Mutating a nanobody against UPF0303 protein RL3365

A helical glutamate, with an arginine next door and a leucine one turn away, marks this site on UPF0303 protein RL3365 from Rhizobium johnstonii. The nanobody facing it was mutated in successive trials, each built on the best design so far, the current lead. All structures and binding changes here are computational predictions, not experimental observations.

Target sequence: MTIDDDLSRIAEQEKVLSFDAFDLTTAWQLGKLLQELATERGLGIAIDVTLHSMPVFYAALPGVTPDNVNWVRRKRNMVLRYFRSSYASGLKLQKDGKTVEDNGLSGADYAPHGGSFPINVKGSGCIGAVTVSGLPQRDDHNLAVEALALMLAKDLDTLRLA

Starting nanobody: EVQLVESGGGLVQPGGSLTLSCAASGSLAGFNYVAWYRQAPGKKRELVAGIYSDVLTSYMDSVKGRFTISRDNAKNSVYLQMNSLRAEDTAVYYCAAIDRRSSPGAKYWGQGTLVTVSS

Modelled complex:
Amino acid sequence: MTIDDDLSRIAEQEKVLSFDAFDLTTAWQLGKLLQELATERGLGIAIDVTLHSMPVFYAALPGVTPDNVNWVRRKRNMVLRYFRSSYASGLKLQKDGKTVEDNGLSGADYAPHGGSFPINVKGSGCIGAVTVSGLPQRDDHNLAVEALALMLAKDLDTLRLA
Amino acid sequence: EVQLVESGGGLVQPGGSLTLSCAASGSLAGFNYVAWYRQAPGKKRELVAGIYSDVLTSYMDSVKGRFTISRDNAKNSVYLQMNSLRAEDTAVYYCAAIDRRSSPGAKYWGQGTLVTVSS
């Protein structure tokens, strides 16, 4: 898989994984689903569902440290700034041989690494982000995608990164 | 390991109802995600509805409000109640059990049951 192949697949994920409506109940269901998936698999992750300025769901599962909480914030900041997954942003920077500092941002506040995904609503665009931290970045990204696919009844086999 | 058998398909008029059943010959308790897929002639198989764990259900856009998925772990069965059926719902419907304890997870398919919606 090349960077271009991953970028194309993530662009399709961002297009397909969009909601007709997304309210506080939906946000809680998404967070709860991620918590259940992680618990079943014994994963130590932090989970965040935030609607722009309003945190709606936050969980720190066993094994998480405050470092993961900081990773969640920094990954979320990428999505809320660019309306793209943090993994897509990171791959684009890698392809271009650049860092967030080249775009005038601080790595202390922006992490272009997989694990944060835009919450897109048809007709409105990006209204927030779902964020996972605690796994290798590709796995953090894939877990967020899996939860969204389950919520939206989208076939994960056609969407996930290999 | 797990064998899945769908039943309840048939011919129905538009606006009618059918209940599909998916019976397992093993324990569904090891499979945290069970889903109904469908495949119309000449089209790709598409996910219709899924039930994760005990209460989280999800539906494709075109069936929301018309279809209801449920599971009965004591009977090792999953059901799809289909109401207000339309011609575009005509397809072979498949039950799938998916073990989400690993990624991408093992997936087991039934043989399918034909639903035909015709005037």

That glutamate, target E40, initially formed hydrogen bonds with binder N32 in CDR1 and Y52 in CDR2. Binder Y33, Y52, L56 and S58 covered a nonpolar patch made of target L33, L37, L150 and M151, while CDR3 reached the target's charged R41, E146, D157 and R160.

Trial 1, D54G+S103A, was probably a predicted loss, so the starting design remained the current lead. In CDR2, D54 had no steady partner, and glycine only grazed target E36. In CDR3, alanine gave up the serine's hydrogen bond to target R160. Nearby contacts also shifted, and the effects of the two mutations could not be separated.

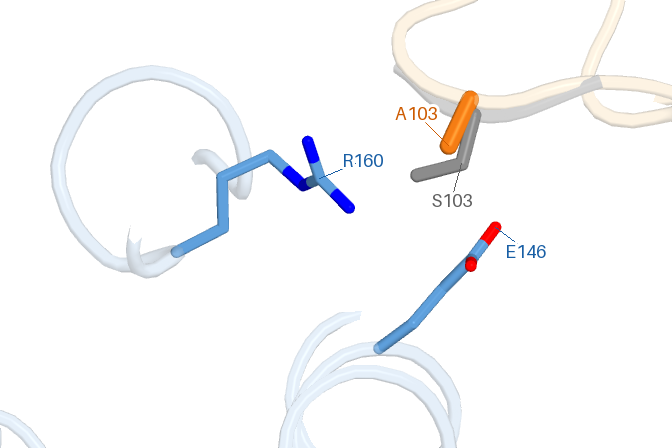
S103A beside target E146 and R160, with the old side chain gray, the new one orange and target residues blue. The close-ups each come from a single predicted structure, whose polar contacts are dashed; the text goes by what most predictions agree on, which may be fewer bonds.

Trial 2, N32K, was predicted to boost binding and became the current lead. The CDR1 asparagine had hydrogen-bonded to target E40. Lysine still lay against E40 and formed a salt bridge with target E36, although binder L56 lost contact with target L33. A long, positive side chain plausibly suits these glutamates, which sit one helical turn apart.

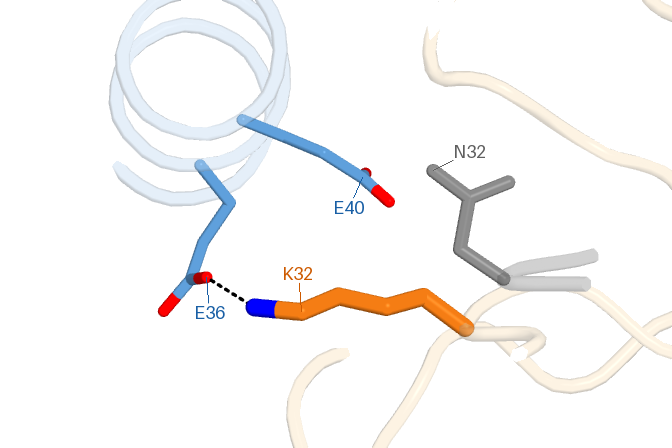
N32K with target E36 and E40.

Trial 3, Y52I+P104S, gave a much poorer predicted binder and was discarded. Y52 had rested on target L33, E36 and L37 and hydrogen-bonded to E40, whereas isoleucine reached only L33 and L150. In CDR3, serine replaced the proline's packing against target R160 with a backbone hydrogen bond. Binder K32 also lost its salt bridge to target E36. Removing the broad aromatic ring may have been costly, but the proline change could have contributed.

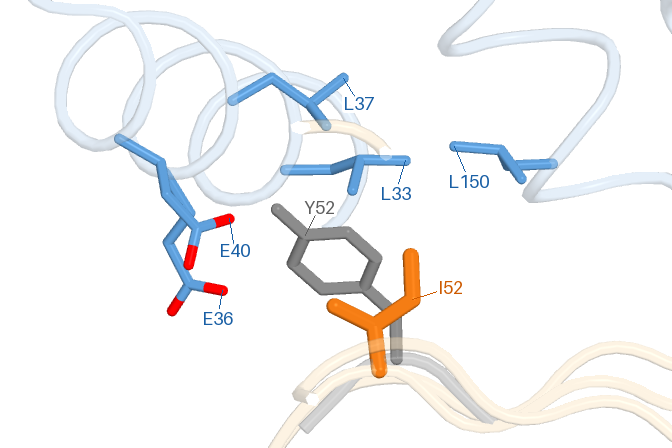
Y52I among target L33, E36, L37, E40 and L150.

Trial 4, R100D, was a predicted gain, making N32K+R100D the current lead. This CDR3 position kept its backbone hydrogen bond to target R41, but lost a salt bridge to target E146 and now put a negative charge near target E40. Both changes would ordinarily look unfavorable, so these contacts do not explain the result.

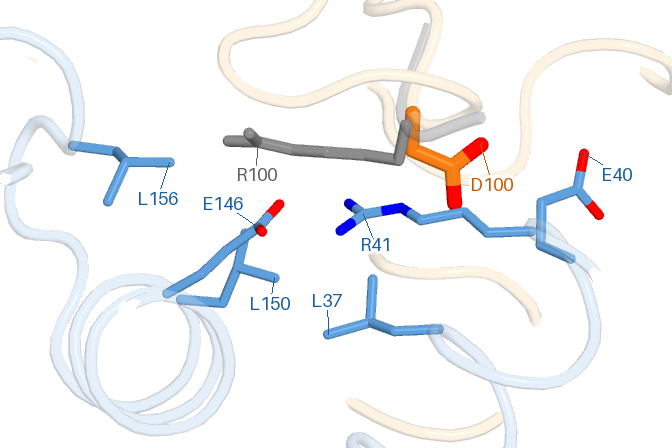
R100D and its target surroundings, including E40, R41 and E146.

Trial 5, K32N, was predicted to diminish binding sharply, and the lysine stayed. In the current lead, binder K32 formed salt bridges with both target E36 and E40. With asparagine restored, the nanobody could not be placed reliably, leaving no new contacts to interpret. The reversal agreed with trial 2 and suggested that a short, neutral amide serves this acidic patch less well.

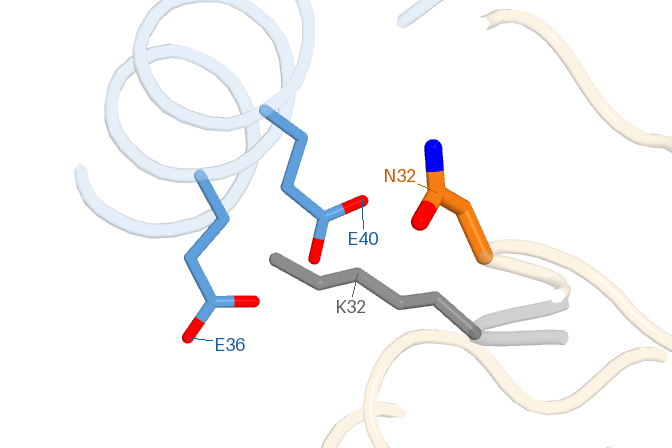
K32N near target E36 and E40.

Trial 6, S103A alone, was predicted to bind worse and was dropped. The CDR3 serine had been hydrogen-bonding to target E146 and R160, with its backbone also bonding to R160. Alanine merely brushed those residues and target R41. Since alanine is serine without the hydroxyl, that group probably helped hold the loop against this charged surface.

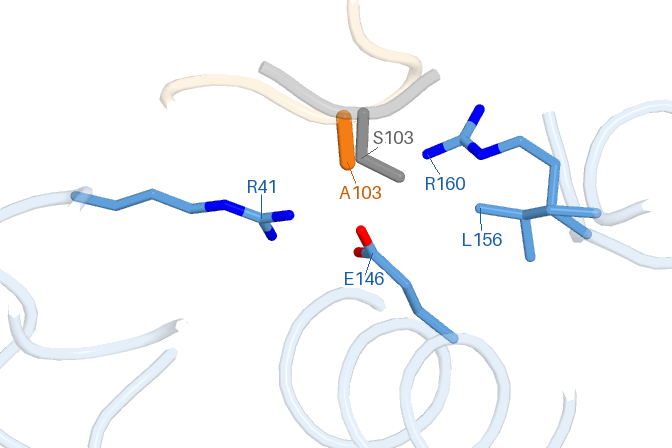
S103A with target R41, E146, L156 and R160.

Trial 7, V55I+G105Y, left predicted binding about the same, so the current lead stood. In CDR2, valine had touched the target's K32, L33 and E36, and isoleucine kept K32 and E36. In CDR3, where glycine had no steady partner, tyrosine lay against target E146 and L156 and hydrogen-bonded to E146. Other polar contacts appeared, including a salt bridge from binder D100 to target R41. However, binder K32 lost its bridge to target E40, and binder S103 its bond to target E146. The gains and losses may have cancelled.

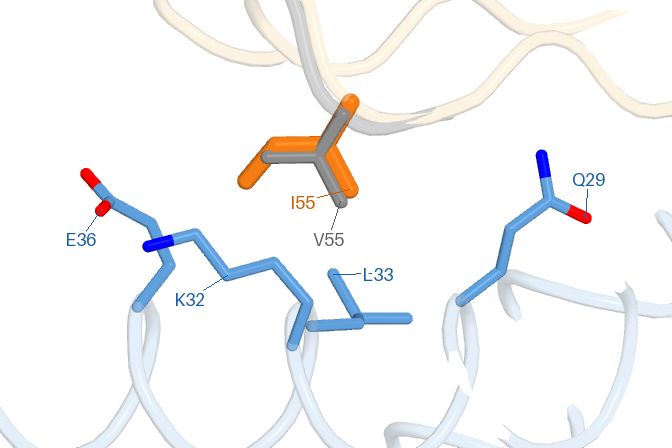
V55I beside target Q29, K32, L33 and E36.

Trial 8, K32Y, was a large predicted loss and was rejected. Tyrosine could not offer the charge that had paired this CDR1 position with target E36 and E40, and no dependable binding arrangement emerged. With both a small and a large neutral residue faring badly, lysine's positive charge and flexible reach looked like the useful features.

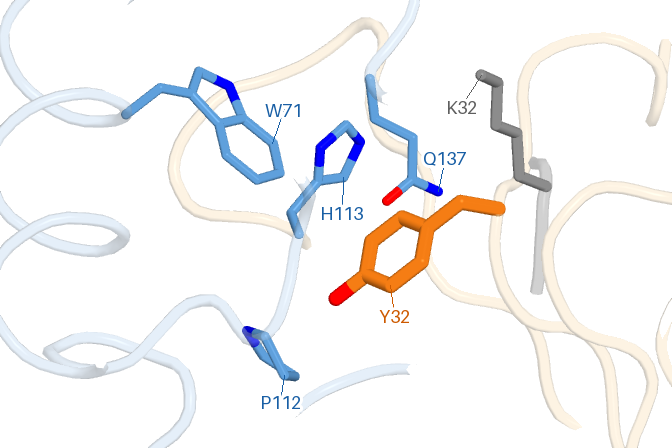
K32Y, with the old binder laid onto the new pose, near target W71, P112, H113 and Q137.

Trial 9, V55R+R101Y, was predicted to bind far worse, and neither mutation was kept. Binder V55 had sat against the target's K32, L33 and E36, and R101 in CDR3 against target E40. The mutant's position was too uncertain to assign contacts. Arginine might have crowded the helix, or removing a positive charge near E40 might have hurt, but the pair did not distinguish these possibilities.

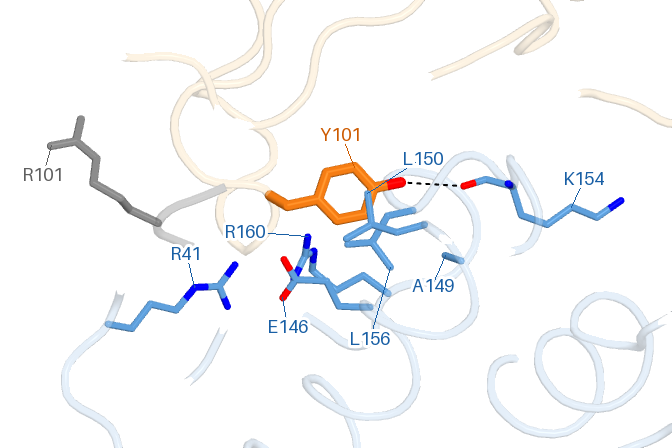
R101Y, with the old binder laid onto the new pose, among target residues including R41, E146, L150 and R160.

Trial 10, V55S, produced a far poorer predicted binder, so valine remained. Its contacts with target K32, L33 and E36 gave way to a complex with no trustworthy geometry. Valine's branched hydrocarbon can fit against leucine and the carbon stems of charged side chains, and serine was probably too small and polar for that job.

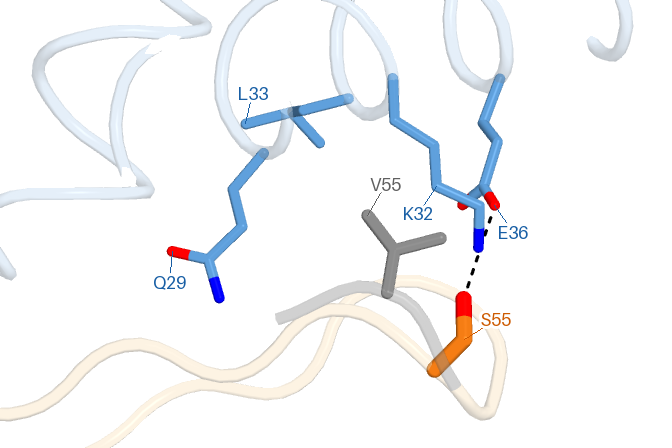
V55S facing target Q29, K32, L33 and E36.

Trial 11, S58F, was predicted to diminish binding greatly and was set aside. This CDR2 serine had hydrogen-bonded to the backbone of target L150 while nestling against M151 and A153. Phenylalanine touched L150 and A153 but could not make that bond. The salt bridges from binder D61 to target K122 and binder K107 to target D157 also vanished, suggesting that the bulky ring shifted the wider interface.

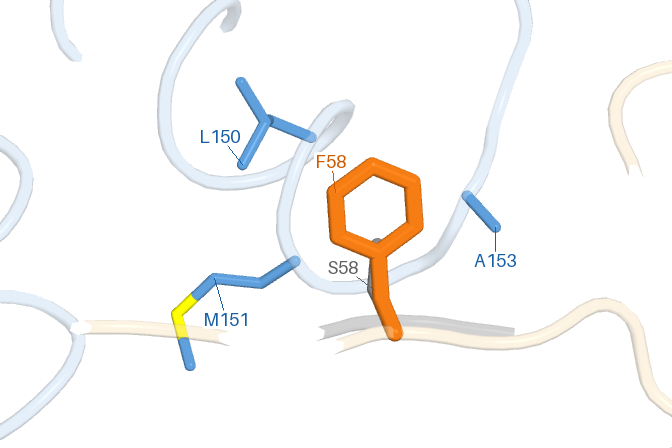
S58F against target L150, M151 and A153.

Trial 12, Y52V, brought a steep predicted loss and left the current lead unchanged. The CDR2 tyrosine had spanned target L33, E36 and L37, while the valine variant had no reliable placement. Together with trial 3, this suggested that hydrophobicity alone is insufficient here, and that the ring's size and shape matter.

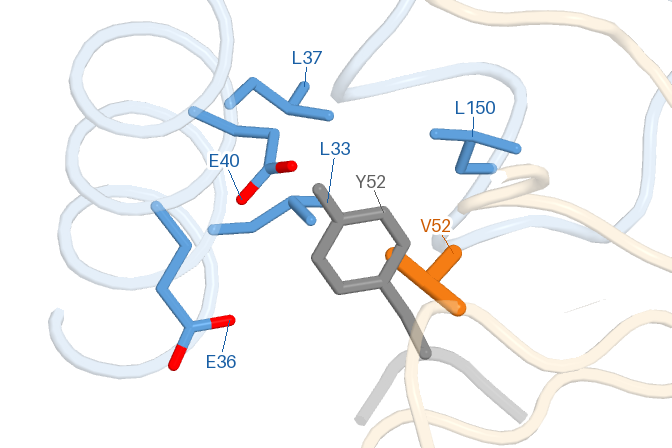
Y52V with target L33, E36, L37, E40 and L150.

Trial 13, R101S, was a poorer predicted binder and was not carried forward. The CDR3 arginine had leaned on target E40, whereas serine made only glancing contact with E40 and R41. New contacts from binder Y52 to target L150 and binder K107 to target D155 apparently did not compensate. Arginine's length, and perhaps its charge, seemed useful even without a salt bridge.

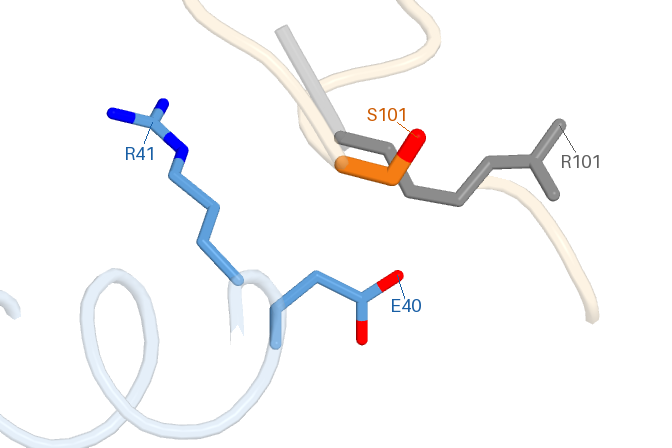
R101S near target E40 and R41.

Trial 14, S102Y, was predicted to bind worse and was discarded. Serine and tyrosine alike only skimmed target R41, so the larger CDR3 side chain added no firm contact. Elsewhere, binder D61 and K107 lost their salt bridges to target K122 and D157, though D61 also escaped the like charge of target D20. Any cost may therefore have been indirect, through a change in how the nanobody sat.

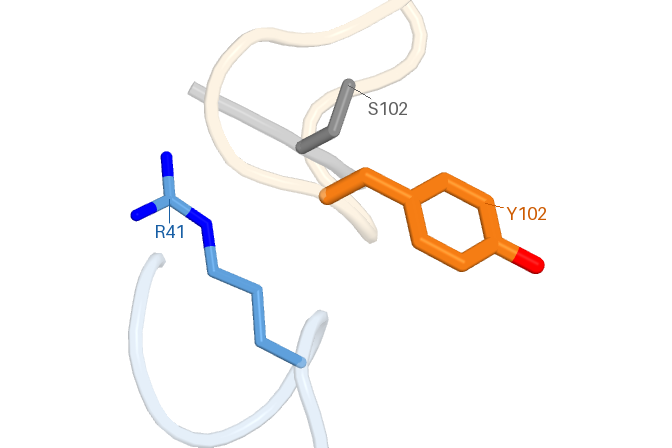
S102Y beside target R41.

Trial 15, V55I+S102T, was predicted to bind better and became the current lead. Isoleucine kept the valine's packing against target K32 and E36, lost L33, and added a backbone hydrogen bond to target Q29. Threonine lightly touched target E146 as well as R41. Neither mutation was tested alone, and V55I had also been part of the neutral pair in trial 7, so the credit could not be divided.

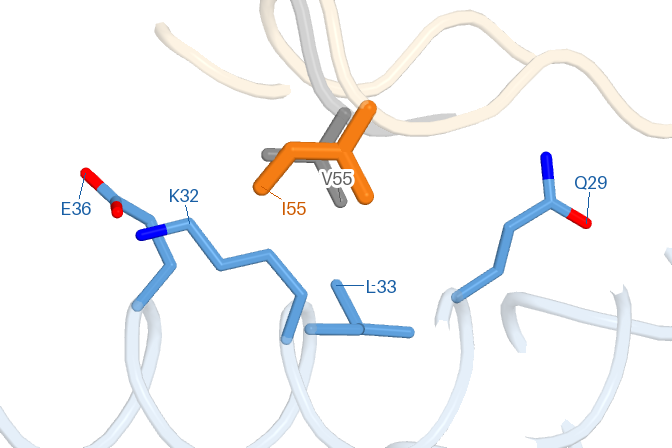
V55I with target Q29, K32, L33 and E36.

The best design overall was N32K+V55I+R100D+S102T. It was predicted to bind far better than the starting nanobody, and its interface was modelled with confidence.

Final nanobody: EVQLVESGGGLVQPGGSLTLSCAASGSLAGFKYVAWYRQAPGKKRELVAGIYSDILTSYMDSVKGRFTISRDNAKNSVYLQMNSLRAEDTAVYYCAAIDDRTSPGAKYWGQGTLVTVSS

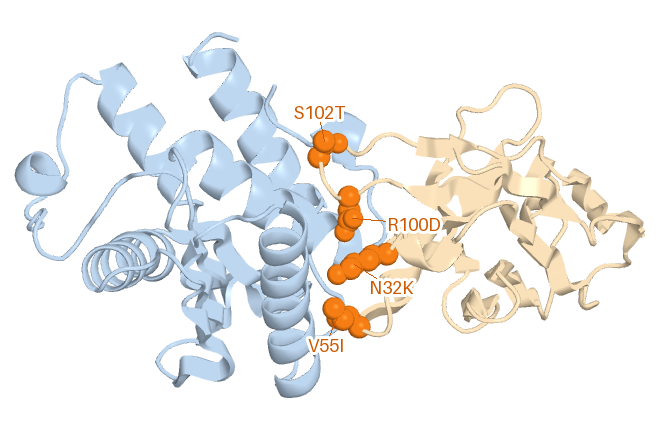
The whole final complex, with the target pale blue, the binder pale orange and side chains that differ from the start as orange spheres.

Against this target, the predictions favor a nonpolar center with well-placed polar groups around it. On the binder, that means lysine at 32 to pair with target E36 and E40, tyrosine at 52 to cover target L33, E36 and L37, and valine or isoleucine at 55 against the same helix. Small hydroxyl-bearing serines are favored at 58, for the backbone of target L150, and at 103, near target E146 and R160. CDR3 also did better with a long arginine at 101 and, for unclear reasons, aspartate at 100, while threonine at 102 has support only alongside I55. Binder Y33, L47, L56 and P104 supplied further packing, and D61 and K107 supplied salt bridges, though none was tested individually.

The predictions argue against neutral replacements at binder position 32, smaller side chains at 52, 55 or 101, removal of the hydroxyl at 103, and bulky aromatics at 58 or 102, where added size came with the loss of salt bridges elsewhere.